# A helical minibinder for a CRP-like cAMP-binding protein

This site posed a problem of mixed chemistry: a binder had to cover exposed leucines and isoleucines while accommodating the charged side chains around them. The target was a CRP-like cAMP-binding protein from Rhodobacterales, possibly a single domain of it, and the binder was a 63-residue helical miniprotein. All structures, and all verdicts on whether binding rose, fell or held, came from computation rather than measurement.

Target sequence: MDLISFLTQGETPMPRAAAAEFAALWAIRRVLPGTPLSHQGEADTSEYVLLNGRADLTIGDADGAIACVGLFAGPCVITPNLARTRDGNAYATLEVTDEALIAEMDSETLTERMLVNEEIRNWANAVLRQEIQRKADREWALASLKGAARLAWFRERYPEHETGFAHGLIASFLGMTPVSLSRLRKETRSGRH

Starting binder sequence: MTEEERELLRQWEYLTKIINDLFEDATKSGINRRTIIRMILKASSLQDSVFEKLDELAQKRSQ

Folding the sequences together gives this model.
Amino acid sequence: MDLISFLTQGETPMPRAAAAEFAALWAIRRVLPGTPLSHQGEADTSEYVLLNGRADLTIGDADGAIACVGLFAGPCVITPNLARTRDGNAYATLEVTDEALIAEMDSETLTERMLVNEEIRNWANAVLRQEIQRKADREWALASLKGAARLAWFRERYPEHETGFAHGLIASFLGMTPVSLSRLRKETRSGRH
Amino acid sequence: MTEEERELLRQWEYLTKIINDLFEDATKSGINRRTIIRMILKASSLQDSVFEKLDELAQKRSQ
């Protein structure tokens, strides 16, 4: 899907003329698998749309453990810069998991255009609000659901993700061990006989 | 654009920073997670109100 089509047909649609003008602010590029777009602790000034492919957002701790806090399958907006940085530095590592087509623009340029363009302003706010709700839904699932119910919630909420991401990443996103997830996946398949 | 509009945009951005910190706290706090989620949603509602005021002023300015 190209960027203009994404901007006109997505969950935050804008009129085609406005979408064409907005799209001109973005640079389109192809990214190889495993390429970090942003490194935890380093400067990050970008906004990203994932037009095709998959990406993940992870946080490493001092002991080297990695926690997955976001899984993205295109076409979608990746977490807005403001919602994944602290003092201009990324607090999580953003990495594509397979060959991806991305659109990238400068985050300060987005902020400046919000002040003078109603369609861009509404888009930027809507994307941020959707991201906040998505993160809150995950926190709710982790707080309120146990293993099997978490997996059921994941399958319903993210129907493309189970086959698209590595088992260990999914387990981390659901706040469970890979062994626990393996058991639950086997149980939901063995119910046939 | 007016100084009032710039101030509202700064408030919108600052509320995002508060919400980021609350999400981090929720991840660290198993027992308090539901309470922190409620705080996040209230902050998000306030942020939306700040945005609506910004949008209203910006639209009137462009008339």

The binder's first helix lay across target L82, L128 and I132, and its second ran past target W140, R129 and R121. Each variant was made from the best design so far and compared with it. Every edit refers to the binder.

## The helix faces and their edges

The first variant combined N20Y and F23T, and its predicted affinity was greatly diminished versus the starting design. In the first helix, N20 had hydrogen-bonded to the backbone of target L82, and F23 had covered target I132, K135, A136 and E139. No reliable pose emerged. A bulky ring at 20 or reduced coverage at 23 could have been responsible.

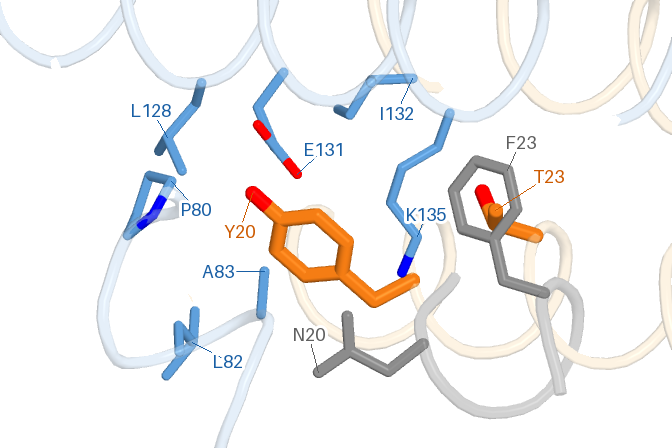
N20Y and F23T near target L82, A83, I132 and K135, with old side chains in gray, new ones in orange and target residues in blue. The close-ups each come from a single predicted structure, whose polar contacts are dashed; the text goes by what most predictions agree on, which may be fewer bonds.

With E13L and R34L, predicted binding weakened. Leucine at 13 touched target L82, as glutamate had. In the second helix, L34 rested against target A143 but gave up arginine's hydrogen bond to target S144, the more visible of the possible causes.

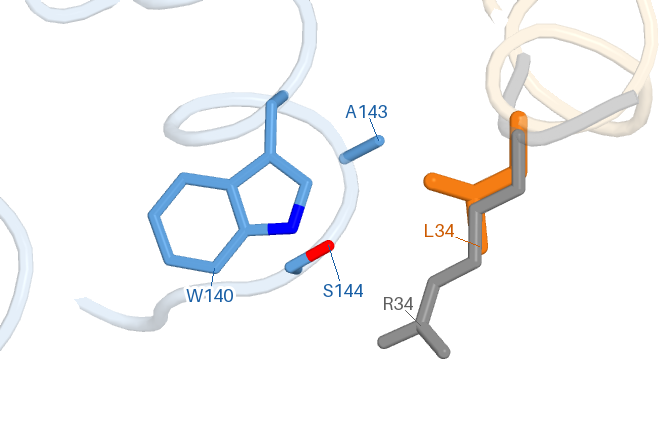
R34L beside target W140, A143 and S144.

Together, M1P, T16D, N20S and D48K seemed to hurt modelled binding badly. The complex could not be placed with confidence. Before, M1 had touched target L115, T16 had sat on target L82 and L128, and D48 had formed a salt bridge with target R129. The edits risked burying an acid among leucines, facing an arginine with a lysine and losing N20's backbone bond, but their effects could not be separated.

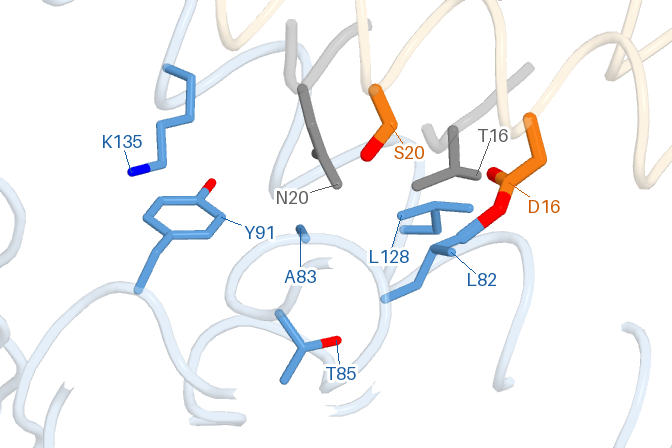
N20S and T16D near target L82, A83, Y91 and L128.

With N20I and F51S, the computed affinity for the target fell steeply. Isoleucine had no polar group to bond with the backbone of target L82, and serine lacked the ring that had lain on target R121 and N125. Either loss might explain why no dependable pose was found.

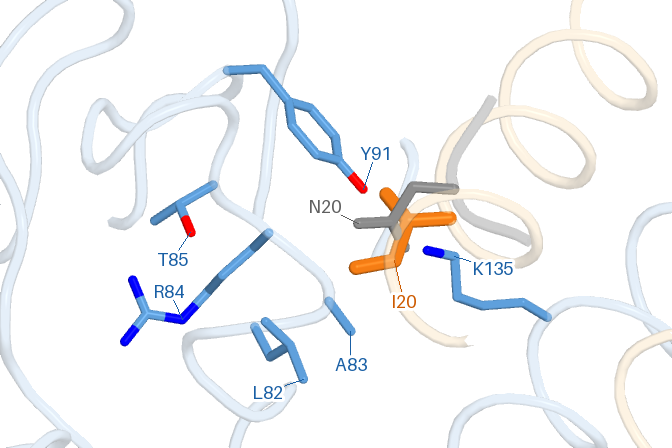
N20I near target L82, A83 and Y91, with the variant superimposed on the earlier pose.

The pair W12Y and S44A left predicted affinity far below that of the best design so far. W12 had packed against target L82, M114, N125 and L128 and hydrogen-bonded to N125. S44 had bonded to target R129 through both backbone and side chain, and alanine removed its hydroxyl. Without a trustworthy pose, neither edit could be singled out.

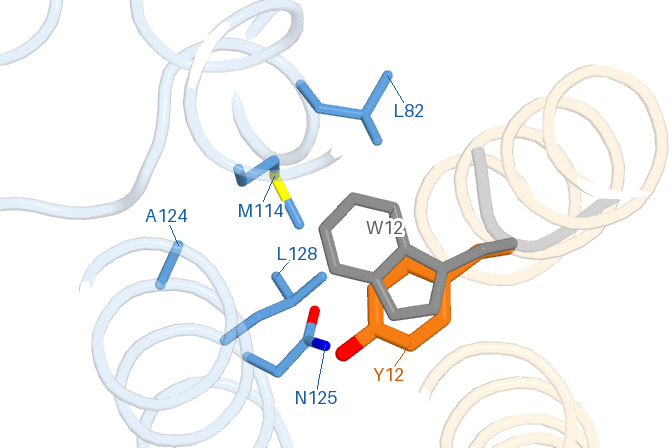
W12Y among target L82, M114, N125 and L128.

With L9Y, R33N, I40P and L41F, modelled binding weakened sharply. The binder adopted a different pose. L9's packing on target T111 and L115 was gone, as was R33's salt bridge to target E139, and the new residues at 9, 33 and 40 only grazed the target. F41, at a formerly marginal position, settled on target P80, L82, M114, A124 and L128. Proline may have distorted the second helix, and the new hydrophobic contacts evidently did not compensate.

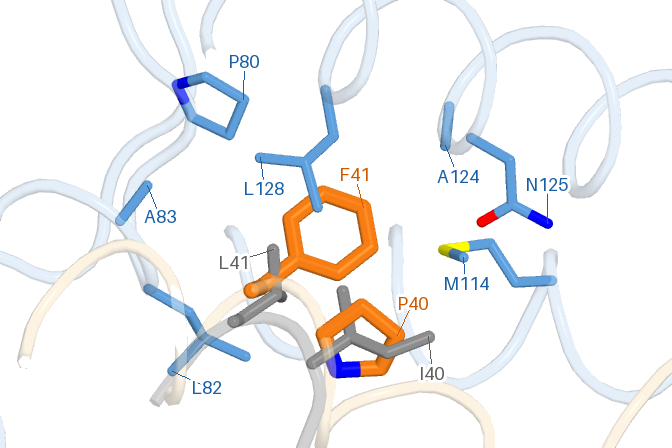
L41F and I40P near target L82, M114 and L128, with the old binder superimposed on the new pose.

L9Y, this time with D21L, appeared very damaging to predicted binding. The pose was too uncertain to read. Tyrosine may have fitted poorly where leucine met target T111 and L115, although removing the acidic D21, which had brushed target R86, could also have mattered.

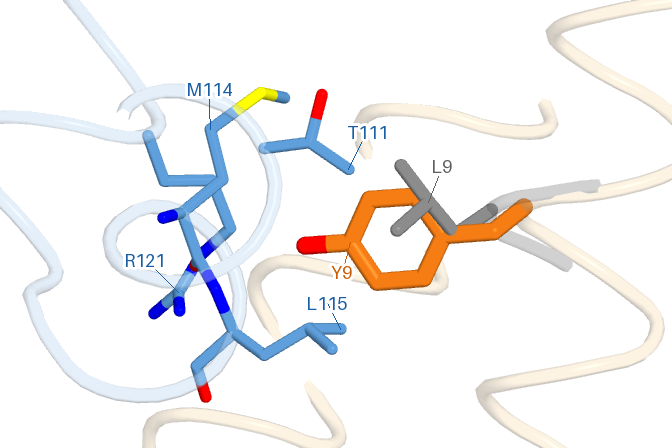
L9Y near target T111, M114 and L115, with the variant overlaid on the earlier pose.

## The hydrophobic patch and the acidic rim

With T16M and K28L, the predicted affinity rose. Methionine kept threonine's contacts with target L82 and L128 and also reached target A83 and I132. L28 packed on target I59, where lysine had found no steady partner. Elsewhere, N20 gained a hydrogen bond to target Y91, Q47 gained one to target R129, and S44 touched target I132, while W12 lost its packing on target N125. Wider nonpolar coverage was a plausible cause, and both edits were carried forward.

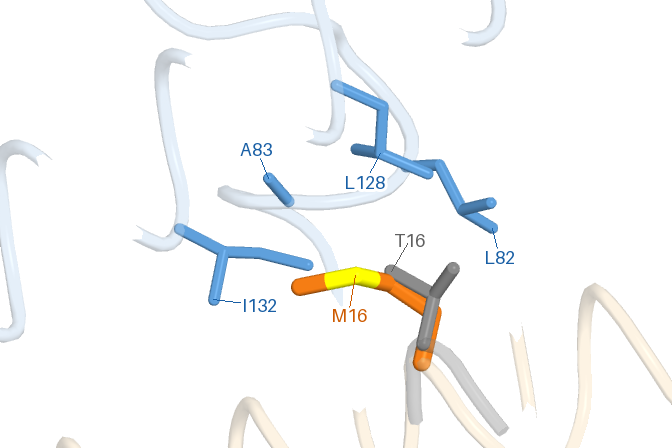
T16M among target L82, A83, L128 and I132.

I19Y, D21S, R33T and Q59H together left computed affinity much diminished versus this new best design. There, I19 had packed on target I132, D21 had paired with target R86, R33 with target E139, and Q59 had hydrogen-bonded to target E118. The variant removed the binder's charge from both salt bridges, a possible reason why it had no credible pose.

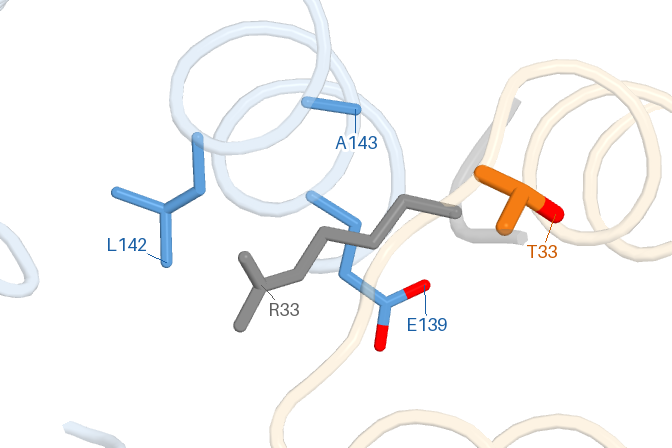
R33T beside target E139, L142 and A143.

With D21P, A26V, R33I and R34A, predicted binding weakened drastically. No pose could be trusted. The side chains that had bonded to target R86, E139 and S144 all became nonpolar, and proline entered the first helix. A26 had only skimmed target E139, so its contacts said little about valine.

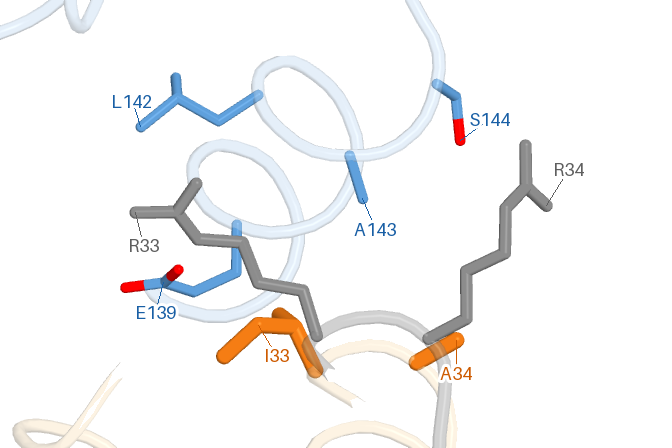
R33I and R34A near target E139, A143 and S144, with the variant placed on the earlier pose.

D21E with R33W looked highly unfavorable for modelled binding. Again the placement was unreliable. Glutamate preserved the charge facing target R86, whereas tryptophan could not replace the salt bridge to target E139. That made position 33 the likelier cause, though the longer acid was not tested alone.

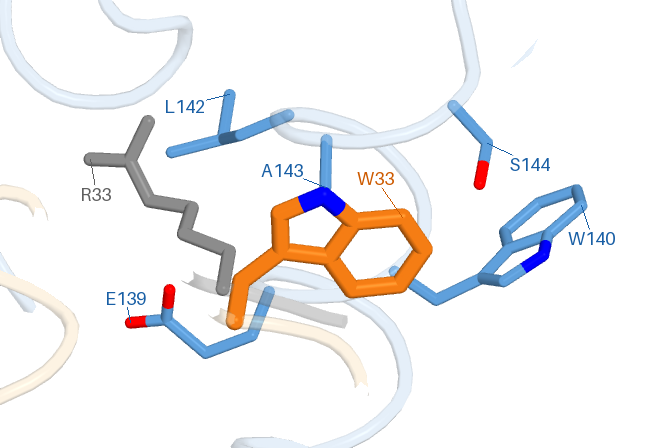
R33W near target E139, W140, L142 and A143.

With K17F and F23Y, the expected affinity dropped a long way. K17 had formed a salt bridge with target D87, which phenylalanine could not, and tyrosine added a hydroxyl to the ring lying on target I132, K135, A136 and E139. Lost charge pairing and crowding were both possible, but there was no firm pose to distinguish them.

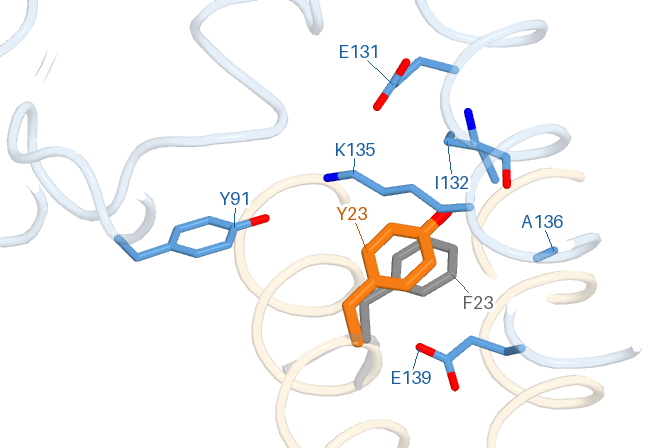
F23Y near target I132, K135, A136 and E139, with the variant superimposed on the earlier pose.

## The helix ends and neighboring contacts

After L41M and R61P, predicted affinity was roughly retained. M41 only grazed target Q133 and A136, much as leucine had grazed A136. Near the binder's C-terminus, P61 lost arginine's hydrogen bond to the backbone of target L115, suggesting that this bond contributed little. Neither edit was kept.

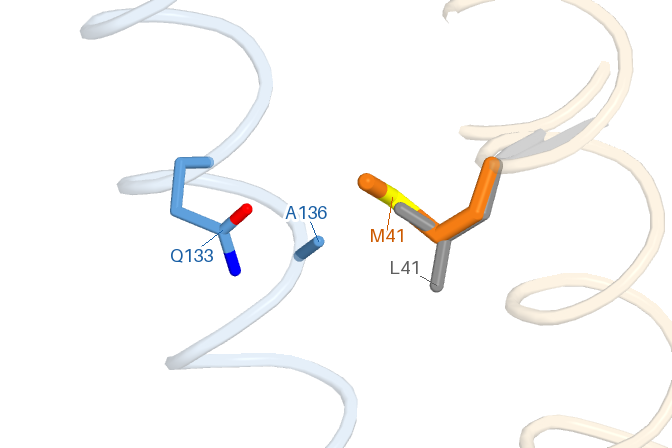
L41M beside target Q133 and A136.

With W12Y, F23L, I40V and D55N, modelled binding improved. Y12 kept the packing on target L82 and L128 and the hydrogen bond to target N125, but no longer reached target M114. L23 touched only target K135, V40 remained marginal beside target I132, and L9 lost contact with target L115.

D55 had paired with target R121 but also sat close to the like-charged target E118. Neutral N55 instead hydrogen-bonded to target R121 and N122. Relief of that repulsion may have outweighed the reduced packing, although no edit was isolated. All four were carried forward. Tyrosine's acceptability at 12 also cast suspicion on S44A in their earlier pairing, albeit in a different background.

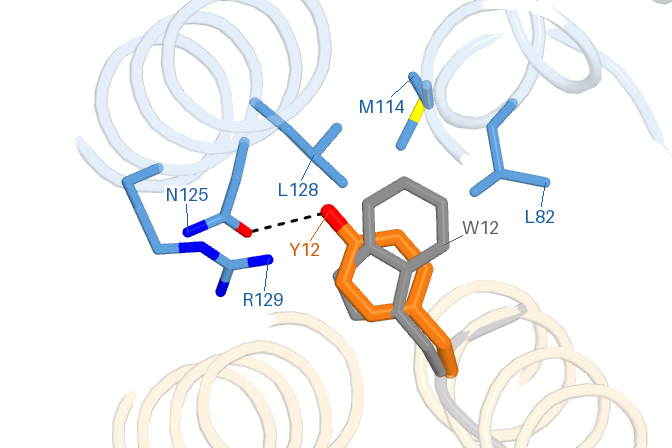
W12Y near target L82, N125 and L128.

M1P with Q47N seemed to hurt predicted binding. P1 touched target V116 as well as L115, and L9 gained packing on target T111, M114 and L115. However, the shorter N47 lost glutamine's hydrogen bond and packing with target R129. In the first helix, Y12 left target L82, M16 left target A83, and N20 lost its bond to the target L82 backbone. Gains near the N-terminus apparently did not offset these central losses.

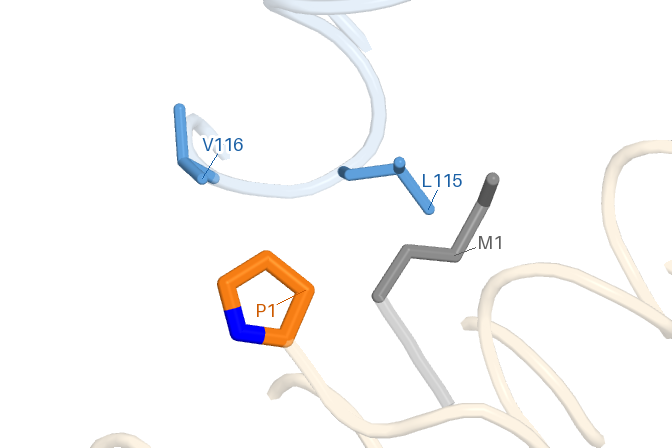
M1P beside target L115 and V116.

With E24D and S29K, the computed affinity fell sharply. E24 had formed a salt bridge with target R86, whereas the shorter D24 paired with target K135 and hydrogen-bonded to target Y91. Position 29 had no steady contact before or after. L9, Y12 and N20 gained contacts with target L115, N125 and K135, respectively, but the same first-helix contacts with target L82 and A83 were lost again. The new charge pairing may have drawn the helix away from them.

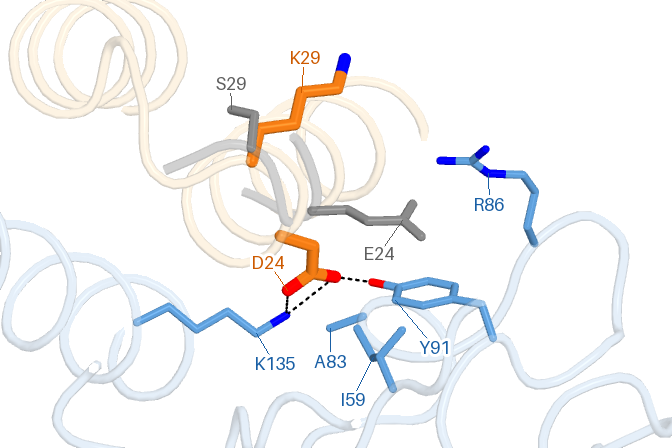
E24D and S29K with target I59, R86, Y91 and K135.

## The whole interface

The best design overall carried W12Y, T16M, F23L, K28L, I40V and D55N. It had a confidently modelled interface and was predicted to bind far better than the starting design.

Final binder sequence: MTEEERELLRQYEYLMKIINDLLEDATLSGINRRTIIRMVLKASSLQDSVFEKLNELAQKRSQ

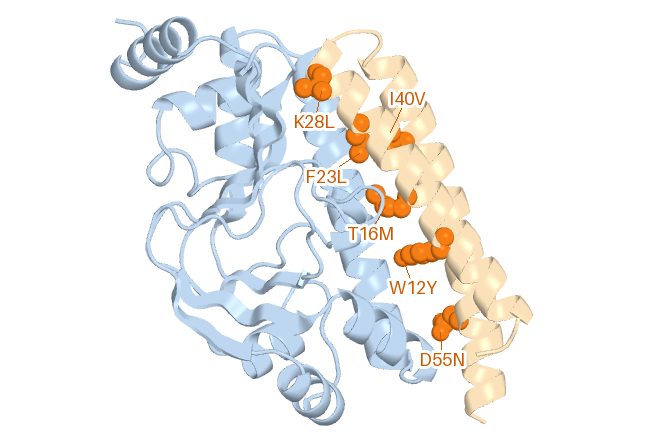
The final complex, with the target in pale blue, the binder in pale orange and the side chains that differ from the start as orange spheres.

Because edits always came in groups, the preferences at individual positions remained inferences. The predictions favored nonpolar coverage of target L82, A83, L128 and I132, supplied by a hydrogen-bonding aromatic at binder position 12, methionine at 16 and isoleucine at 19. Leucines at 23 and 28 extended it to target K135 and I59, while F51 covered target R121 and N125.

Around this core, they favored polar side chains of suitable length and charge: binder N20 for the target L82 backbone and Y91, D21 and E24 for target R86, R33 for target E139, and R34 for target S144. Binder S44 and Q47 suited target R129, and a neutral amide at 55 suited target R121 and N122 beside the acidic E118. The predictions argued against variants that replaced N20 or R33, shortened E24 or Q47, put proline in mid-helix, or gained contacts elsewhere at the expense of those around target L82.